A tryptophan on one of the target's helices is the most distinctive residue of this site, flanked by prolines and a methionine. The target is a bacterial DUF2480 family protein, and the binder is a three-helix minibinder of 67 residues. All structures and effects described here are predictions, and none rests on a binding measurement.

Target sequence: MNFTIIDINDMLDKGIFKEDAFIAQAEQIDWALYKDKKILIRGCLSSIIPPWAYMILTGKLAAIAQSIRFGNEHDHIIILRKKNS

Starting binder: MSEREKRVVRIGVKRGLRILEKQRKELGISEEEYLRAKKFMEKLMVEHVKIYPESLDALVEAIEKSQ

Structure prediction before any mutation:
């Protein structure tokens, strides 16, 4: 199963989570590119990331993504998914 | 968990869900999706405070700053 990856490491400021910078980067992403994709948000174990940061990404994706998961390719949990029924 | 840890979990979950609701105003989110997001936030907050007890001060600071 192929995922479209969002890696939170690419959104850190020199390896450090800074919420204002994170929000600004999220606003610059072209979210339309993720329409109907299966999204995997890869976290960062080496940096302290407040868990609500993942809700910033989830809120951007929720109306458009087919599914949103958190973790890695081998061990992930679902956050949200679109339903058939 | 300590009382401080429980408080931090509750506040962090509330903040995460508020972020989701704010972004989803006109777009909406179903009750099922909201409850799933809440369960995700609870799981992640509980694990975070247990794995990184040193992060409690940083989490409180982030919540208190609120921007």
């Amino acid at each position: 199963m192929n995922f479209t990856i969002i890696d939170i490491n690419d959104m850190l400021d020199k390896g450090i989570f800074k919420e204002d910078a994170f929000i600004a980067q999220a606003e610059q992403i072209d979210w339309a590119l993720y329409k109907d994709k299966k999204i995997l948000i890869r976290g960062c174990l080496s940096s302290i990331i407040p868990p609500w940061a993942y809700m910033i990404l989830t809120g951007k994706l929720a109306a458009i993504a087919q599914s949103i998961r958190f973790g890695n390719e081998h061990d992930h949990i679902i956050i949200l998914r679109k339903k058939n029924s | 968990m300590s009382e401080r840890e429980k408080r931090v979990v509750r506040i962090g979950v509330k903040r995460g869900l508020r972020i989701l609701e704010k972004q989803r105003k006109e777009l909406g989110i179903s009750e099922e999706e909201y409850l799933r997001a809440k369960k995700f936030m609870e799981k992640l907050m509980v694990e975070h405070v247990k794995i990184y007890p040193e992060s409690l001060d940083a989490l409180v600071e982030a919540i208190e700053k609120s921007q």

Each variant is built on and compared with the template, meaning the best design so far. Replacements are always in the binder. Note that Trp52 belongs to the target and Tyr52 to the binder.

## Variant 1: Leu59

Alanine goes in place of Leu59, a helix 3 residue resting on the target's Pro50 and Trp52. Predicted affinity is far lower, so the starting design remains the template. No reliable bound arrangement emerges. Alanine is probably too short to cover the two rings as leucine does.

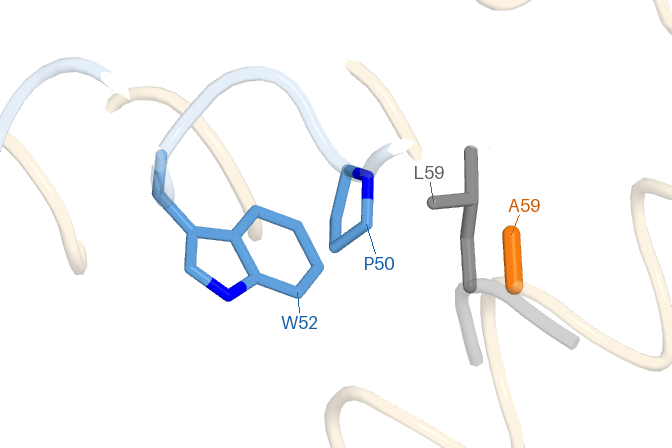
Alanine (orange) in place of Leu59 (gray), overlaid on the template's pose, with target Pro50 and Trp52 in blue. These views use one predicted model apiece and draw its polar contacts as dashes; a bond that most other predictions lack is treated as absent in the text.

## Variant 2: Glu33

This variant has tryptophan in place of Glu33, which touches target Leu80 from helix 2. It comes out far lower in predicted affinity and is dropped. Its placement is too uncertain to read contacts from, but the large, rigid indole may not fit here.

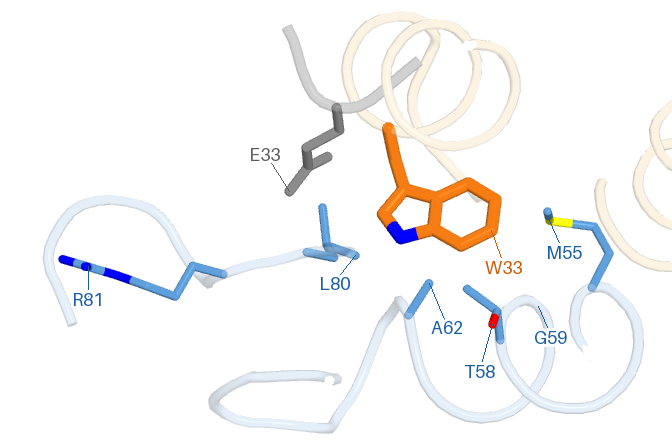
Tryptophan in place of Glu33, with target Met55, Thr58, Leu80 and Arg81.

## Variant 3: Ala62

Next is methionine in place of Ala62, on helix 3 against target Trp52. Predicted affinity is higher, and this becomes the template.

Met62 keeps the Trp52 contact and also reaches target Pro50, while binder Met45 now touches Trp52 too. The likely explanation is that a long, flexible, nonpolar side chain fills space that alanine leaves open, burying more of the tryptophan.

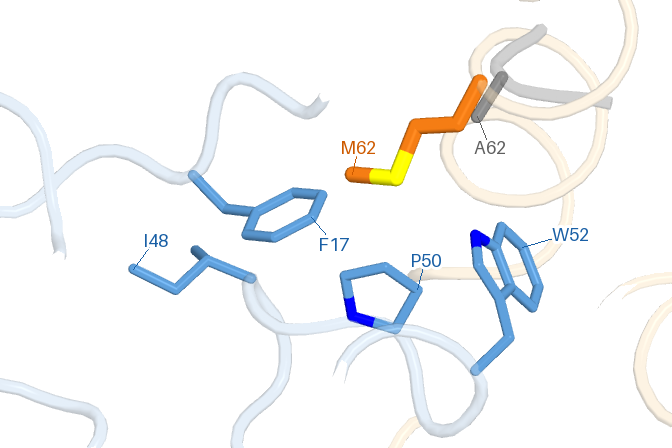
Methionine in place of Ala62, with target Phe17, Ile48, Pro50 and Trp52.

## Variant 4: His48, Tyr52 and Ile63

Three replacements come together: phenylalanine in place of His48, serine in place of Tyr52 and leucine in place of Ile63. His48, on helix 2, meets target Ser47 and Pro51. Tyr52, in the following loop, lies along target Leu45, Ser46 and Ser47 and hydrogen-bonds to the Leu45 backbone. Ile63, on helix 3, touches target Trp52.

The combination has much lower predicted affinity, and the template stands. No dependable complex is modelled. Losing the tyrosine's reach is a plausible cause, though the three effects cannot be separated.

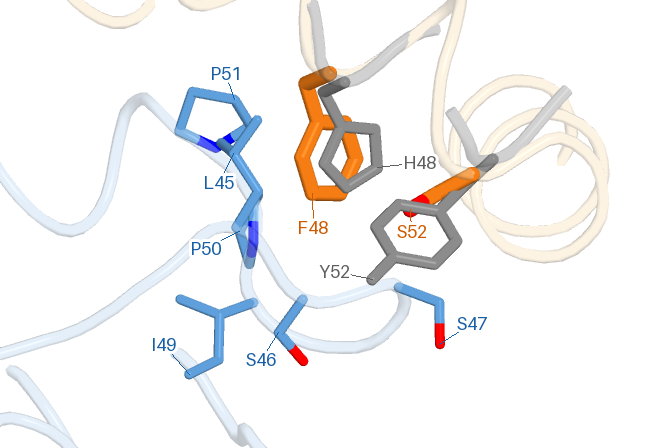
Phenylalanine in place of His48 and serine in place of Tyr52, overlaid on the template's pose beside target Leu45, Ser47 and Pro51.

## Variant 5: Leu59

Lysine in place of Leu59 changes the side chain covering target Pro50 and Trp52. Predicted affinity is far lower, so leucine stays. The binder finds no convincing position. Lysine has length, but burying its charge is costly; taken with the alanine result, this suggests the position needs both bulk and nonpolar character.

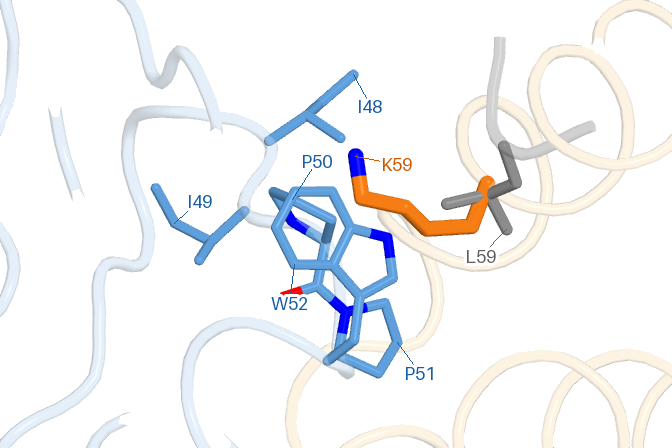
Lysine in place of Leu59, with target Ile48 through Trp52.

## Variant 6: Phe40

Here isoleucine stands in place of Phe40, whose ring extends from helix 2 to target Tyr54, Met55, Phe70, Ile77 and Ile79. The result is lower predicted affinity, and the template keeps phenylalanine.

Ile40 retains only the strand residues Ile77 and Ile79. Although hydrophobic, it apparently cannot span the patch from strand to helix. A close approach between binder Arg36 and target Arg81 also disappears, but any relief from repulsion seems insufficient to compensate.

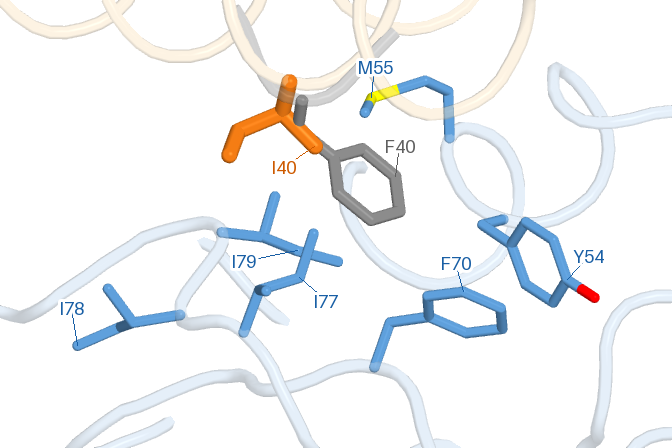
Isoleucine in place of Phe40, with target Tyr54, Met55, Phe70, Ile77 and Ile79.

## Variant 7: Arg36

Glutamine goes in place of Arg36, the helix 2 residue whose positive charge lies near that of target Arg81. Predicted affinity is higher, and Gln36 joins Met62 in the template.

The glutamine rests against target Leu80 and hydrogen-bonds to the backbone of Arg81. A neutral amide probably helps in two ways, removing repulsion and giving the target's main chain a polar partner.

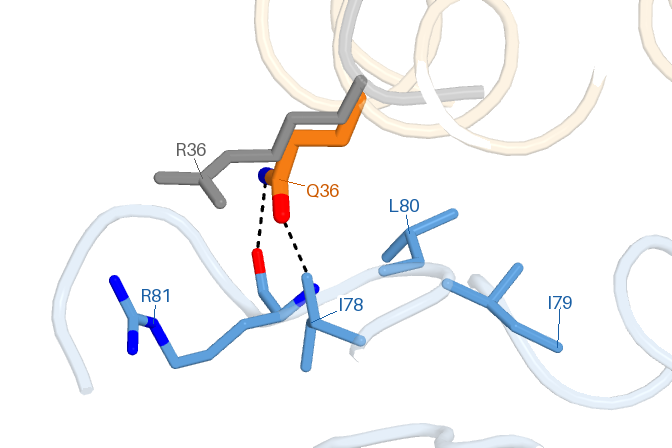
Glutamine in place of Arg36, with target Ile78 through Arg81.

## Variant 8: Tyr52

This variant carries glutamate in place of Tyr52, the loop residue that covers target Leu45 through Ser47 and bonds to the Leu45 backbone. Its predicted affinity is much lower, and it is set aside.

No trustworthy interface is available to inspect. Glutamate lacks the ring and, when charged, cannot donate a hydrogen bond as tyrosine's hydroxyl can. Either loss could matter, and removing tyrosine may likewise have contributed in variant 4.

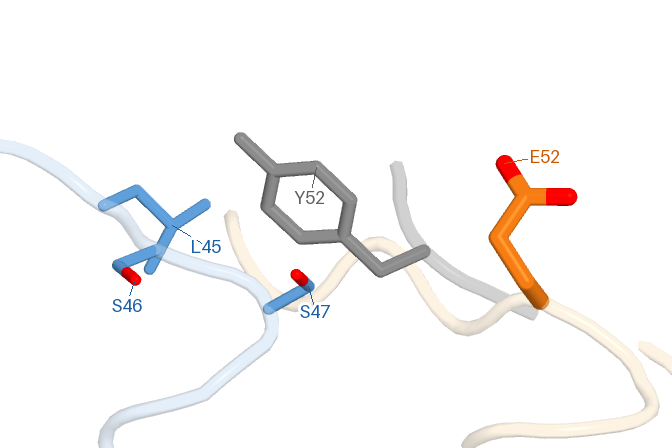
Glutamate in place of Tyr52, overlaid on the template's pose beside target Leu45, Ser46 and Ser47.

## Variant 9: Glu32, Ser55 and Glu64

The replacements are aspartate in place of Glu32, histidine in place of Ser55 and leucine in place of Glu64. Glu32, on helix 2, touches target Lys83. On helix 3, Ser55 grazes target Ser47, and Glu64 has no consistent partner on the target.

Predicted affinity is far lower, so none is kept. The binding mode is unresolved, and contacts do not explain the loss. Histidine might crowd the target loop, but that replacement is not isolated.

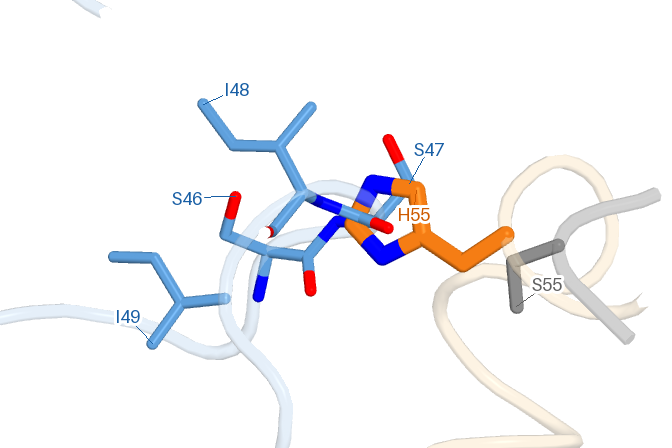
Histidine in place of Ser55, overlaid on the template's pose beside target Ser46 through Ile49.

## Variant 10: Arg15, Glu33 and Met41

This one combines lysine in place of Arg15, leucine in place of Glu33 and histidine in place of Met41. Arg15, on helix 1, forms a salt bridge with target Glu19 and touches Trp52. From helix 2, Glu33 meets target Leu80, and Met41 lies against target Pro51, Trp52 and Met55. Together they give higher predicted affinity, and all three enter the template.

Lys15 preserves arginine's contacts. Leu33 touches target Lys82 as well as Leu80, so this position accepts a nonpolar residue smaller than tryptophan. His41 keeps methionine's neighbours and adds a hydrogen bond to the Trp52 backbone.

Elsewhere, binder Gln23 and Leu27 gain packing against target Lys60, and binder Ile29 against Gly59. Binder Leu20, Phe40 and Lys43 lose touch with target Thr58, Tyr54 and Ile77, respectively. The new bond and the shifted packing may both help, but no single replacement can take the credit.

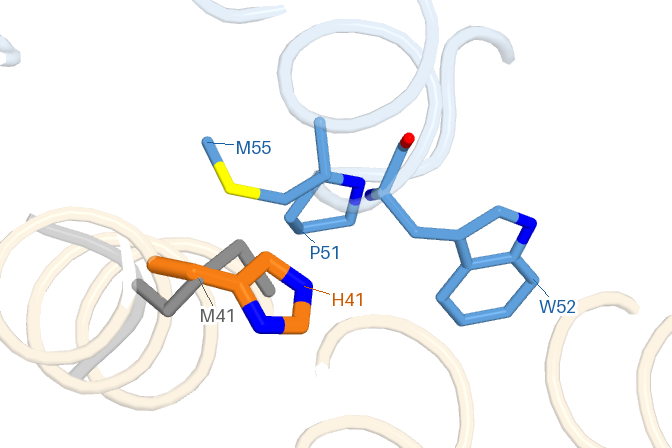
Histidine in place of Met41, with target Pro51, Trp52 and Met55.

## Variant 11: Glu32

Aspartate goes in place of Glu32, which now both touches target Lys83 and forms a salt bridge with it. Predicted affinity is about the same, and the template is retained.

The shorter Asp32 only brushes Lys83, while binder Leu20 regains target Thr58. The salt bridge seems to contribute little, as is common for charge pairs that water can reach.

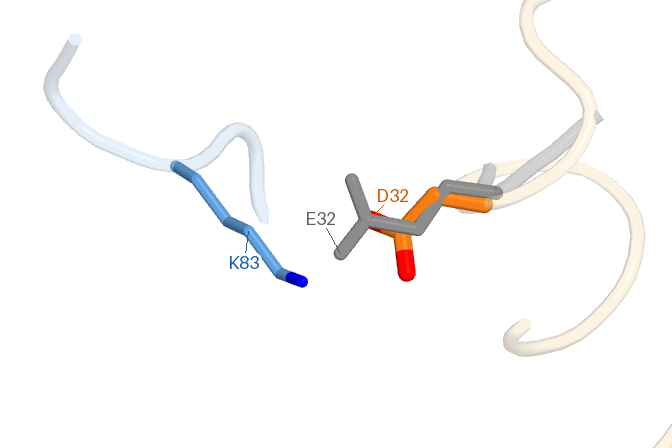
Aspartate in place of Glu32, with target Lys83.

## Variant 12: Leu27

Glycine in place of Leu27 removes a helix 1 side chain that leans on target Lys60. Predicted affinity ends up far lower, so Leu27 stays. There is no well-defined complex. Glycine makes the backbone more flexible and tends to destabilize helices, which may matter more than the missing contact.

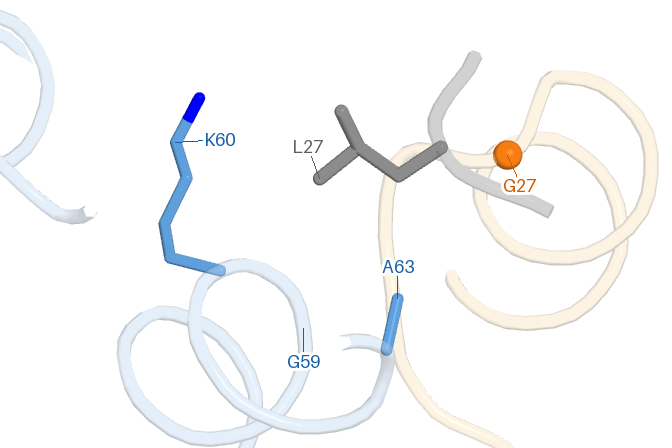
Glycine in place of Leu27, overlaid on the template's pose beside target Gly59, Lys60 and Ala63.

## Variant 13: Gln23, Glu32 and Lys65

Glutamate in place of Gln23 comes with aspartate in place of Glu32 and alanine in place of Lys65. Gln23, on helix 1, touches target Gly59 and Lys60; Glu32 pairs with target Lys83; Lys65, on helix 3, makes no lasting target contact. Predicted affinity hardly moves, and the template is unchanged.

Glu23 keeps its neighbours and forms a salt bridge with Lys60, but also sits near the negative target Glu27, so attraction and repulsion may cancel. Asp32 scarcely reaches Lys83, and Ala65 remains unengaged.

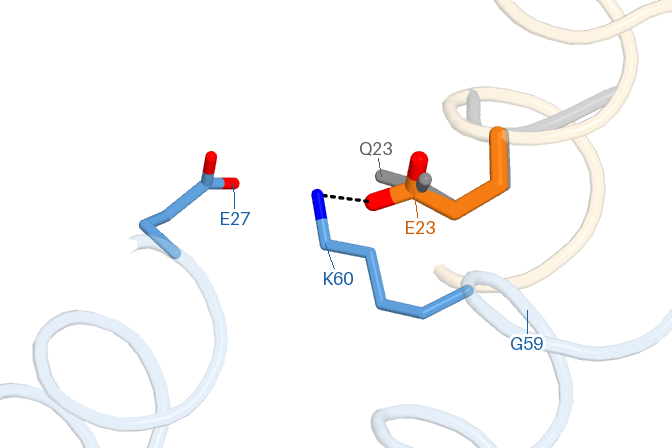
Glutamate in place of Gln23, with target Glu27, Gly59 and Lys60.

## Variant 14: Val9, Gln23 and Leu27

Helix 1 receives leucine in place of Val9, glutamate in place of Gln23 and asparagine in place of Leu27. Val9 has no regular target contact, Gln23 meets target Gly59 and Lys60, and Leu27 meets Lys60. With predicted affinity roughly level, the template stays.

Leu9 gains no steady partner, Glu23 again has both charged neighbours, and binder Leu20 recovers target Thr58. Asn27 only skims target Gly59 and Ala63. Leucine's contact thus looks dispensable in this combination, which supports a backbone explanation for the glycine result.

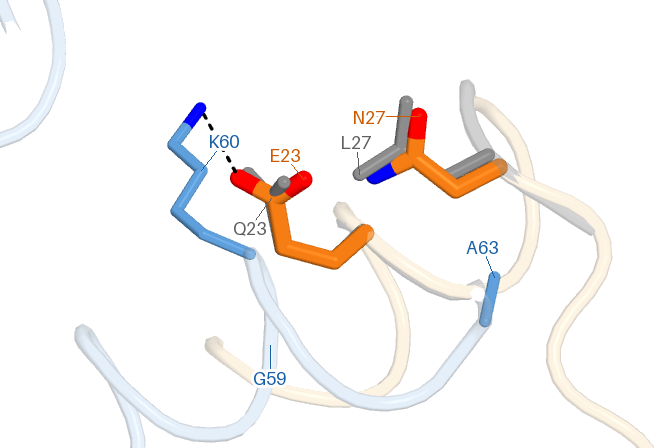
Glutamate in place of Gln23 and asparagine in place of Leu27, with target Gly59, Lys60 and Ala63.

## Variant 15: Gln23

Glutamate in place of Gln23, beside target Gly59 and Lys60, is now the sole replacement. Predicted affinity is essentially unchanged, and glutamine is kept. The salt bridge to Lys60 again comes with proximity to target Glu27, suggesting that a new charge should be judged against all its neighbours.

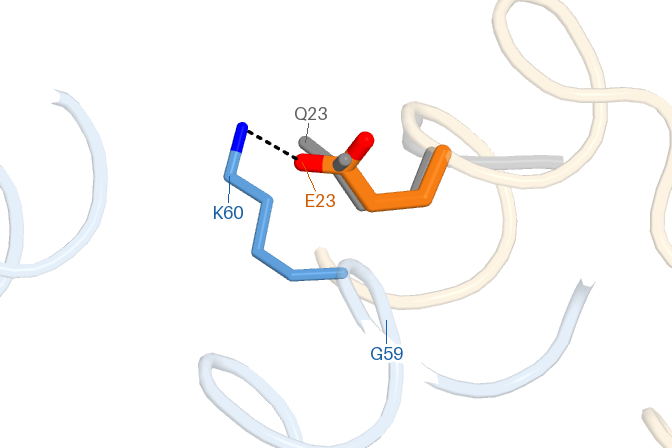
Glutamate in place of Gln23, with target Gly59 and Lys60.

## Variant 16: Gln36, His48 and Met62

This variant has arginine in place of Gln36, leucine in place of His48 and alanine in place of Met62. Gln36 contacts target Leu80 and the Arg81 backbone, His48 touches target Ser47 and Pro51, and Met62 covers target Phe17, Pro50 and Trp52.

Predicted affinity is much lower, and the template holds. No credible bound structure results. Two replacements undo earlier gains and probably contribute to the loss, so the effect of Leu48 itself is unknown.

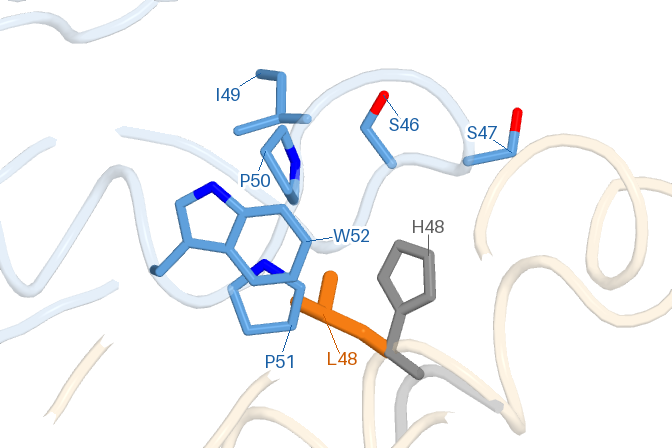
Leucine in place of His48, overlaid on the template's pose beside target Ser47, Pro50, Pro51 and Trp52.

## What the predictions favor

The best design is variant 10, with far higher predicted affinity than the start. It carries Lys15, Leu33, Gln36, His41 and Met62.

Final binder: MSEREKRVVRIGVKKGLRILEKQRKELGISEELYLQAKKFHEKLMVEHVKIYPESLDALVEMIEKSQ

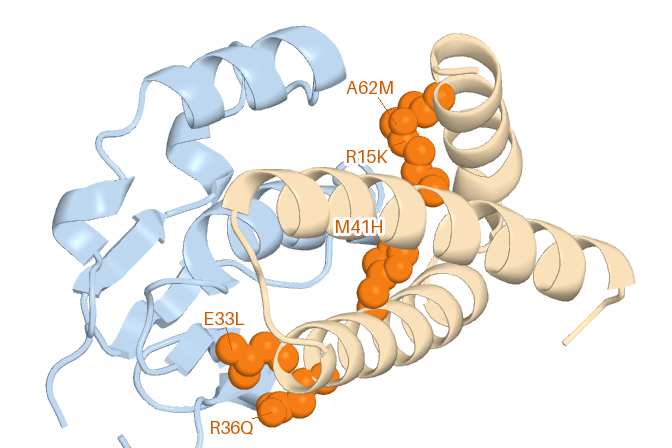
The final complex, with the target pale blue, the binder pale orange and side chains that differ from the start as orange spheres.

The predictions favor a largely nonpolar enclosure around target Pro50 and Trp52, with leucine at binder position 59 and a long, flexible residue such as methionine at 62. Binder Ile19, His41, Met45 and Ile63 also line the tryptophan, and Lys15 pairs with nearby target Glu19, though their individual contributions are untested.

Elsewhere on the binder, they favor a broad aromatic ring at 40, tyrosine at 52 against the target's Leu45 loop, and a neutral hydrogen-bonding residue at 36 beside target Arg81. Salt bridges from binder positions 23 and 32 make little predicted difference.

The choices to avoid, by these predictions, are a small or charged residue at 59, a smaller branched one at 40, an acid at 52, positive charge at 36, tryptophan at 33 and glycine at helical position 27.